Nanobody substitutions against an archaeal VapC toxin

The site on this target, an archaeal VapC family toxin from a type II toxin-antitoxin system, posed a problem of mixed chemistry. On a largely helical surface, nonpolar and aromatic side chains lay among acidic and basic ones. A binder had to cover the former without stripping the latter of water and leaving them unpaired. Every structure and binding outcome here was computed, and none was measured.

Target sequence: MYFIDSSIFLELYLMQDKWEDCEVLFQKIADSKLTAACSDFLIYSSIIVMETRAKEIERIKKFLVMIENLGGLRIIRPGLEEWKNATKTMKEENLDFDDALVISCMKANNIRDLISFDRHFDKVKEIRRIEPRGVL

Starting nanobody sequence: QVQLQESGGGLVQPGGSLRLSCAASGSISSISPNGWYRQAPGKQRELVAAISRLFGDKYADSVKGRFTISRDNAKNTVYLQMNSLKPEDTAVYYCTAYDVETLETYWGQGTQVTVSS

The predicted pose of the binder on its target:
């Protein structure tokens, strides 16, 4: 099982350099050929970035419909215990809260593999960061 | 061997319209045309429009409301309808396609669009 952070959602939505790799990844998740997890908070924060870049309301709606149709995606809802643990990770790993919460969610769910373009995770010993091509 | 066949370019007056098309040829069914880029002389190549199978299309700000990307899956063809053309739209337009099995991007040879009075 893989954990997906917001960098993967945003790469596809903004059609950045590797957006097609992300589309293949999401298609495999939609078909349940690959199982993945993310946090509800990451979906929310991704939408905030999308809104800040441009208020493309219909595109944001289509993105949410895509998420709903990802049959292989488990959406994890962290509780306050995971949030408190994230503050410890912020200090120990010198990470922003969002990144630290990803680590906290992964640990609470015994997930070690993170699909992300964010190299800041490379310093975290307990996880392995993989780019989309590494799982395709 | 994959080849992208672009057509529909040419010379047009300001305010005019053109329709570009791009078909993938060859024996590989995993190739999907998905977008258009353009490059004006002395400038870097830029995205004009792209279409995702999962949630829709995206346009460069400079072409929003004037250009429309569409796809005919039966013909494995992507189209770019260009309306209200301006001199600044003058460029070579390149089709792109993506192979979902090899994860490779293919580029067309380009078609010239010239908007001039």
């Amino acid at each position: 099982m893989y954990f997906i952070d917001s960098s993967i959602f945003l790469e596809l939505y903004l059609m950045q350099d590797k957006w097609e790799d992300c589309e293949v990844l999401f298609q495999k998740i939609a078909d349940s050929k690959l199982t993945a997890a993310c946090s509800d908070f990451l979906i929310y924060s991704s939408i905030i970035v999308m809104e800040t870049r441009a208020k493309e309301i219909e595109r944001i709606k289509k993105f949410l419909v895509m998420i709903e149709n990802l049959g292989g995606l488990r959406i994890i809802r962290p509780g306050l215990e995971e949030w408190k643990n994230a503050t410890k990770t912020m200090k120990e790993e010198n990470l922003d809260f969002d990144d630290a919460l990803v680590i906290s969610c992964m640990k609470a769910n015994n997930i070690r593999d993170l699909i992300s373009f964010d190299r800041h995770f490379d310093k975290v010993k307990e996880i392995r960061r993989i780019e989309p091509r590494g799982v395709l | 061997q994959v080849q992208l066949q672009e057509s529909g370019g040419g010379l047009v007056q300001p305010g005019g319209s053109l329709r570009l098309s791009c078909a993938a040829s060859g024996s590989i069914s995993s190739i999907s045309p998905n977008g258009w880029y353009r490059q004006a002389p002395g400038k870097q190549r830029e995205l004009v429009a792209a279409i995702s199978r999962l949630f829709g299309d995206k346009y460069a700000d400079s072409v929003k409301g004037r250009f429309t990307i569409s796809r005919d899956n039966a013909k494995n063809t992507v189209y770019l309808q260009m309306n209200s053309l301006k001199p600044e739209d003058t460029a070579v337009y390149y089709c792109t396609a993506y192979d979902v099995e090899t994860l490779e991007t293919y580029w067309g040879q380009g078609t010239q669009v010239t908007v001039s009075s």

Residues are numbered sequentially along each chain, without an antibody numbering scheme. The starting nanobody placed CDR2 against target L12, Y13, M15, E23, R59 and M66, CDR1 against W19 and E20, and CDR3 against E20, D21, V24, R133 and L136. It served as the first baseline, meaning the best design so far, on which each step's substitutions were made.

Step 1. R to E at position 53, L to R at 54 and F to I at 55, all in CDR2, left the modelled interface essentially unchanged. Binder R54 gained a salt bridge to target E23 and a hydrogen bond to Q27 but gave up F26 and M66. Binder E53 lost its backbone bond to E23, and I55 shifted toward target M15 and W19. Gains and losses may have cancelled, and the baseline stayed.

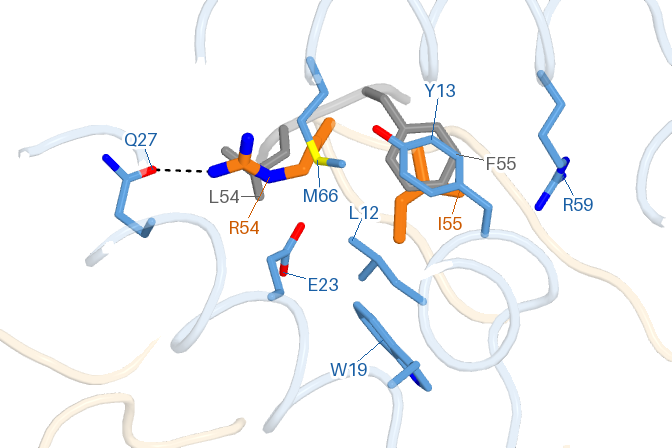
F to I at 55 and L to R at 54 near target Y13, E23 and Q27, with old side chains gray, new ones orange and target residues blue. Throughout, dashed lines are the polar contacts of just the one model drawn; some don't hold up in repeat predictions, and the text doesn't count them.

Step 2. S to H at position 52, F to Q at 55 and V to L at 100 were computed to be strongly unfavorable. No reliable binding arrangement emerged, so the new contacts could not be read. Polar glutamine plausibly suited target L12, Y13 and M66 less than phenylalanine had, but it was not tested alone.

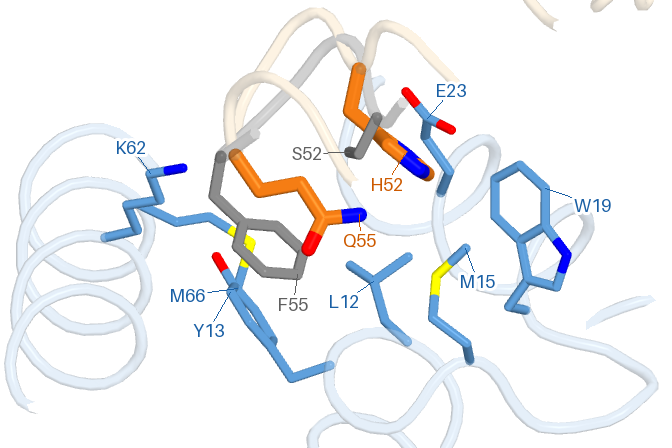
F to Q at 55 and S to H at 52, with target L12, Y13, E23 and M66.

Step 3. With S to M at position 32 and K to Y at 58, the modelled interface improved. Binder K58 had lain against target L14, M15 and R59, whereas Y58 touched only M15. Removing a positive charge beside R59 may have helped. In CDR1, M32 made no lasting contact, like the serine before it, while framework L47 reached target M15. Both substitutions entered the baseline.

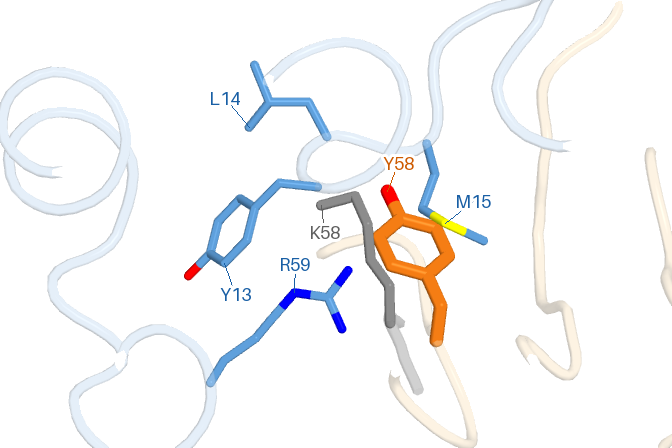
K to Y at 58, with target L14, M15 and R59.

Step 4. F to L at position 55 and D to A at 57 were computed to be favorable. Leucine kept all of the ring's neighbors, target L12, Y13, R59, K62, F63 and M66, while its backbone hydrogen bond moved from K62 to R59. Binder A57 also bonded to R59 through its backbone, where D57 had lacked a steady partner, and Y58 regained target L14 and R59. The smaller pair perhaps let CDR2 settle better, and both were carried forward.

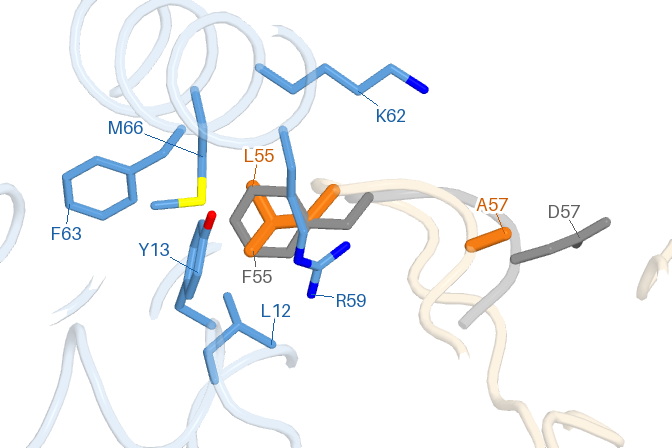
F to L at 55 and D to A at 57, with target L12, Y13, R59 and M66.

Step 5. The modelled interface deteriorated sharply after Y to D at position 58 and Y to N at 98. Binder D58 formed a salt bridge with target R59 but also approached the like charge of E56. In CDR3, N98 still touched target E20 but lacked tyrosine's hydrogen bond to D21. The new ion pair apparently could not offset these costs.

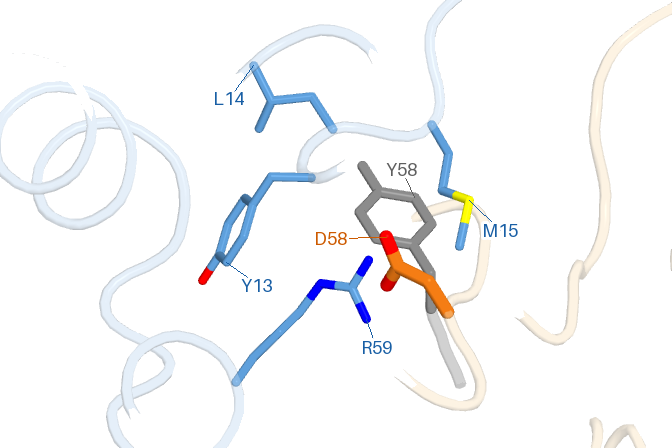
Y to D at 58, with target L14, M15 and R59.

Step 6. L to Y at position 55 and G to W at 56 also proved strongly unfavorable in the model. Tyrosine kept only target M66, while tryptophan took over L12, Y13, R59 and K62, a surface the glycine had only grazed. Binder L54 and A57 lost their backbone bonds to the target, suggesting that two large rings had displaced the loop.

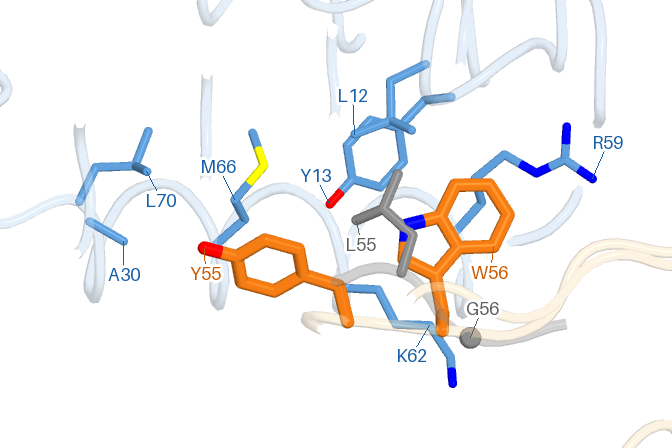
L to Y at 55 and G to W at 56, with target L12, Y13, K62 and M66.

Step 7. L back to F at position 55, with Y to F at 98, made the modelled interface deteriorate. This time binder F55 missed target L12, F63 and M66. F98 touched target E20 and V24 but had no hydroxyl to offer D21. Either loss could have been responsible.

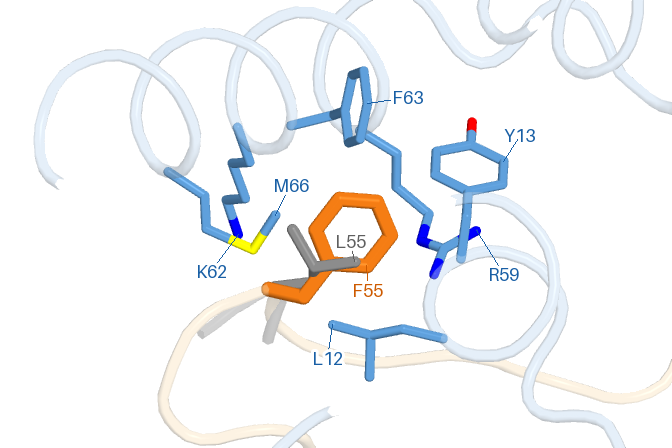
L to F at 55, with target L12, F63 and M66.

Step 8. A to Y at position 57 and L to Y at 103 were computed to be about neutral. Binder Y103 kept leucine's contacts with target R133 and L136 and added V24, but Y57 only brushed R59 and lost the backbone bond to it. The extra aromatic surface brought no net gain and was not kept.

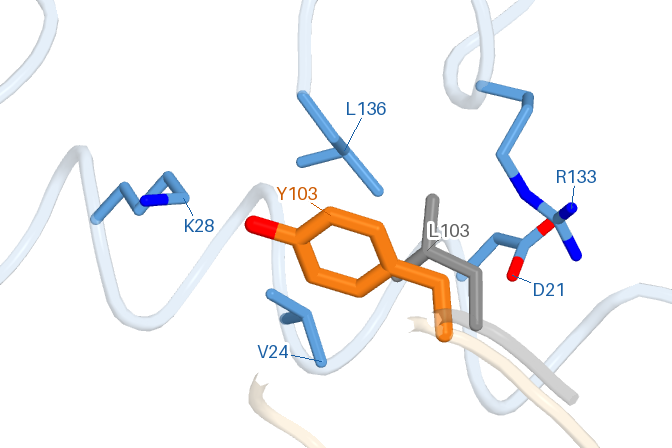
L to Y at 103, with target V24, R133 and L136.

Step 9. R to N at position 53 and Y to V at 98 were unfavorable in the computation. Binder N53 preserved the bond to target E23, which needed only the backbone, although L54 lost its own. V98 stayed against target E20 but could not bond to D21, a likely contributor to the decline.

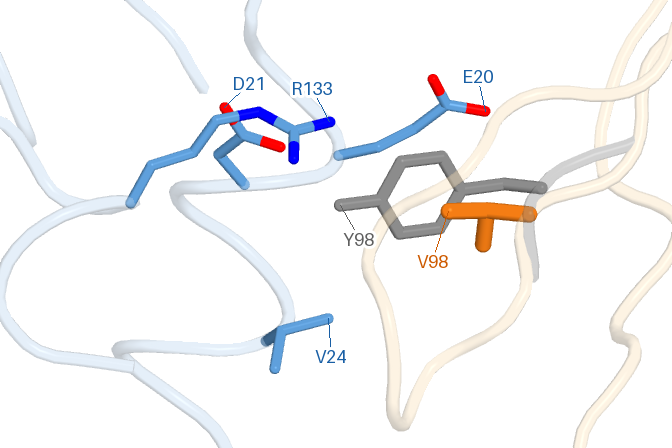
Y to V at 98, with target E20, D21 and V24.

Step 10. P to S at position 33, S to M at 52 and V to E at 100 improved the modelled interface. Binder M52 traded serine's hydrogen bond to target E23 for nonpolar contact with L12, M15 and W19. S33 reached W19, unlike the proline, and M32 now lay across target E23, V24 and Q27. E100 loosened valine's contact with V24. Broader burial probably outweighed the lost hydrogen bonds, including that of binder N34 to target E20. All three joined the baseline.

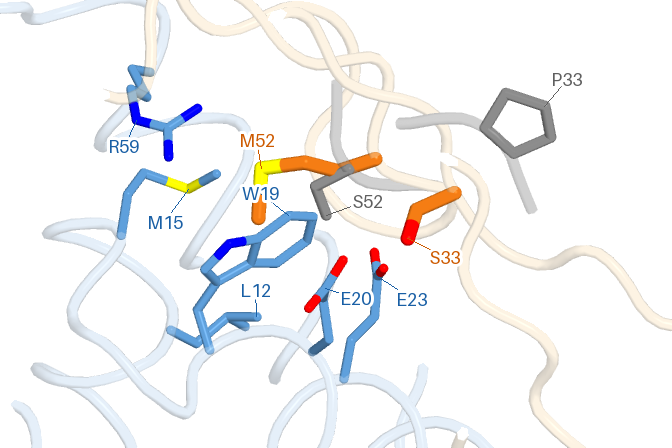
S to M at 52 and P to S at 33, with target L12, M15, W19 and E23.

Step 11. On S to Y at position 33, A to V at 50 and T to V at 105, the modelled interface deteriorated severely. Binder Y33 and V50 both kept target W19, adding E20 and M15 respectively, and position 105 remained marginal. The contacts did not explain the result, though crowding around W19 was possible.

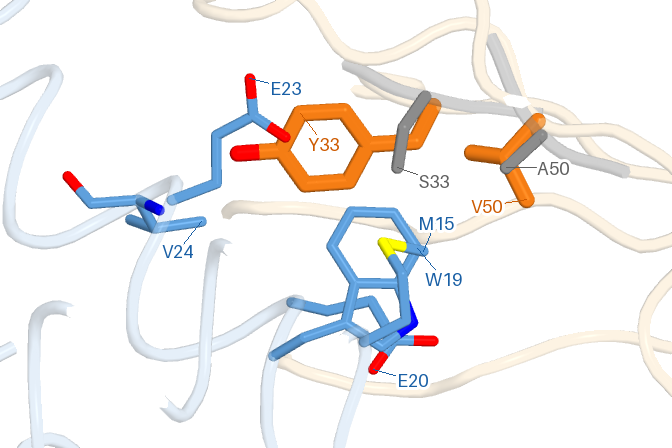
S to Y at 33 and A to V at 50, with target M15, W19 and E20.

Step 12. S to N at position 33, L to V at 55 and Y to F at 98 were computed to be highly unfavorable. Binder N33 added a hydrogen bond to target E23, but F98 again lacked the one to D21. V55 retained target L12 and Y13 yet seemed too short to reach K62, F63 and M66.

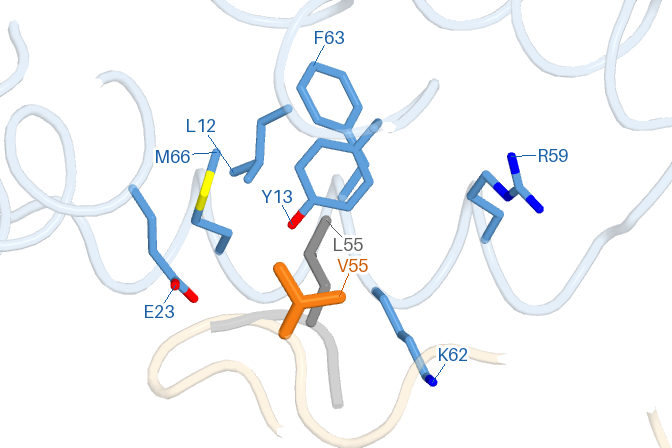
L to V at 55, with target L12, Y13, K62, F63 and M66.

Step 13. L to M at position 55 and Y to R at 58 caused a large deterioration in the modelled interface. Methionine kept most of leucine's contacts and added target R59 but lost L12. Binder R58 paired with target E56 while sitting close to the positive R59. This mirrored step 5, suggesting that either charge here would meet a repelling neighbor.

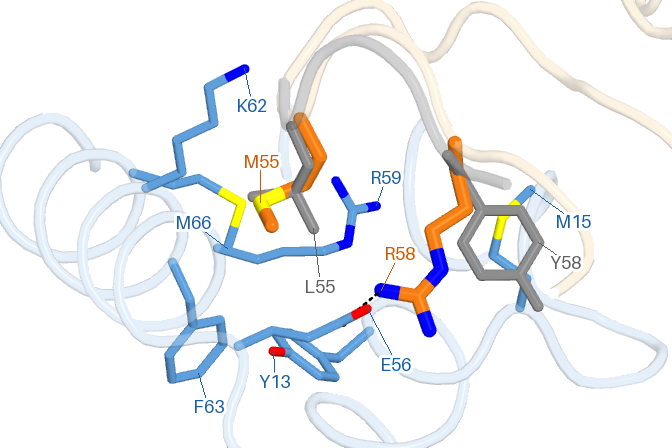
L to M at 55 and Y to R at 58, with target Y13, E56, R59 and M66.

Step 14. M to L at position 32 and E to K at 100 came out strongly unfavorable in the model. Branched L32 held target E23 and V24 but missed Q27, and binder L54 lost its side-chain contact with E23. K100 met target V24 more firmly than glutamate had, without a salt bridge. These modest shifts did not account for so large a decline.

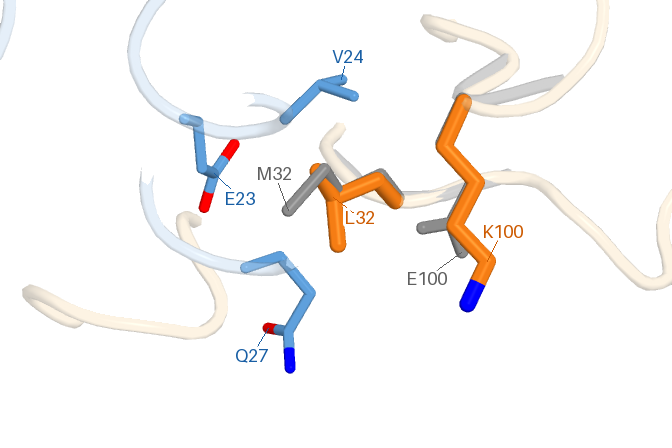
M to L at 32 and E to K at 100, with target E23, V24 and Q27.

Step 15. After M to Y at position 52, L to M at 54 and L to E at 103, the modelled interface deteriorated drastically. The nanobody could not be placed with confidence. Three nonpolar anchors had changed together, so a rigid ring beside target W19 and a charge beside V24 and L136 remained only possible causes.

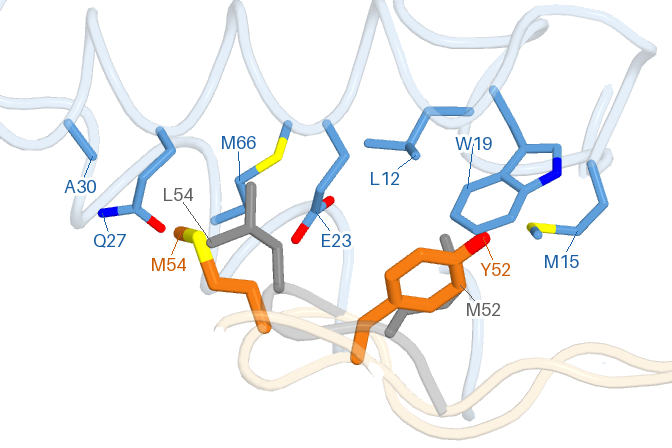
L to M at 54 and M to Y at 52, with target M15, W19, E23 and M66.

Step 16. M to N at position 32 and R to K at 53 were computed to be unfavorable. Binder N32 hydrogen-bonded to target E23 and touched V24 but lost Q27. K53 kept the backbone bond to E23 and picked up Q27. The polar bond apparently did not replace methionine's longer nonpolar surface, and the baseline stood.

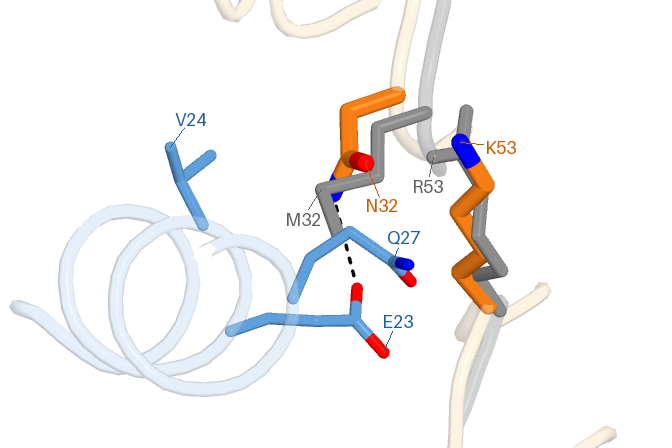
M to N at 32 and R to K at 53, with target E23, V24 and Q27.

The best design was that of step 10, combining the substitutions of steps 3, 4 and 10. Its predicted interface was confident and greatly improved over the start.

Final nanobody sequence: QVQLQESGGGLVQPGGSLRLSCAASGSISSIMSNGWYRQAPGKQRELVAAIMRLLGAYYADSVKGRFTISRDNAKNTVYLQMNSLKPEDTAVYYCTAYDEETLETYWGQGTQVTVSS

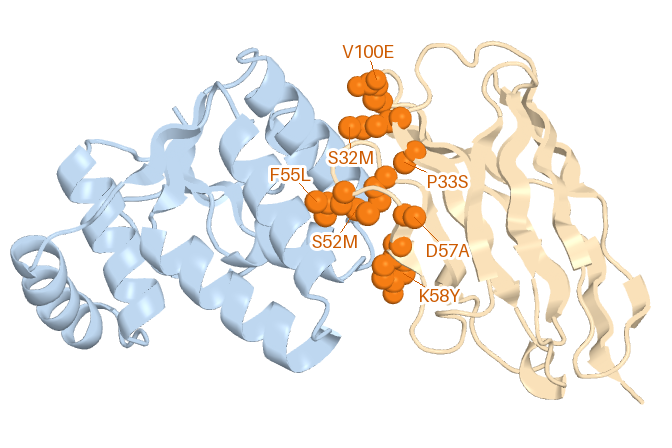
The whole final complex, with the target pale blue, the binder pale orange and side chains that differ from the start as orange spheres.

Substitutions always came in groups, so preferences at single positions remained inferences. The predictions favored an aliphatic CDR2 core: binder M52 against target L12, M15 and W19, L54 against F26 and M66, and L55 spanning L12, Y13, F63 and M66. Around it they favored small residues at 33 and 50 beside target W19, a long, flexible M32 across E23, V24 and Q27, and uncharged Y58 beside M15 and R59.

Binder L103 covered target V24, R133 and L136. Polar anchoring came from backbone bonds at 53 and 54 to target E23 and at 103 to R133, a salt bridge from framework K64 to target E56, and the hydrogen bond from binder Y98 to target D21. Every design that replaced Y98 was predicted to be worse.

The predictions disfavored charge at 58, paired large rings at 55 and 56, extra bulk beside target W19, and giving up nonpolar coverage for an isolated hydrogen bond or salt bridge.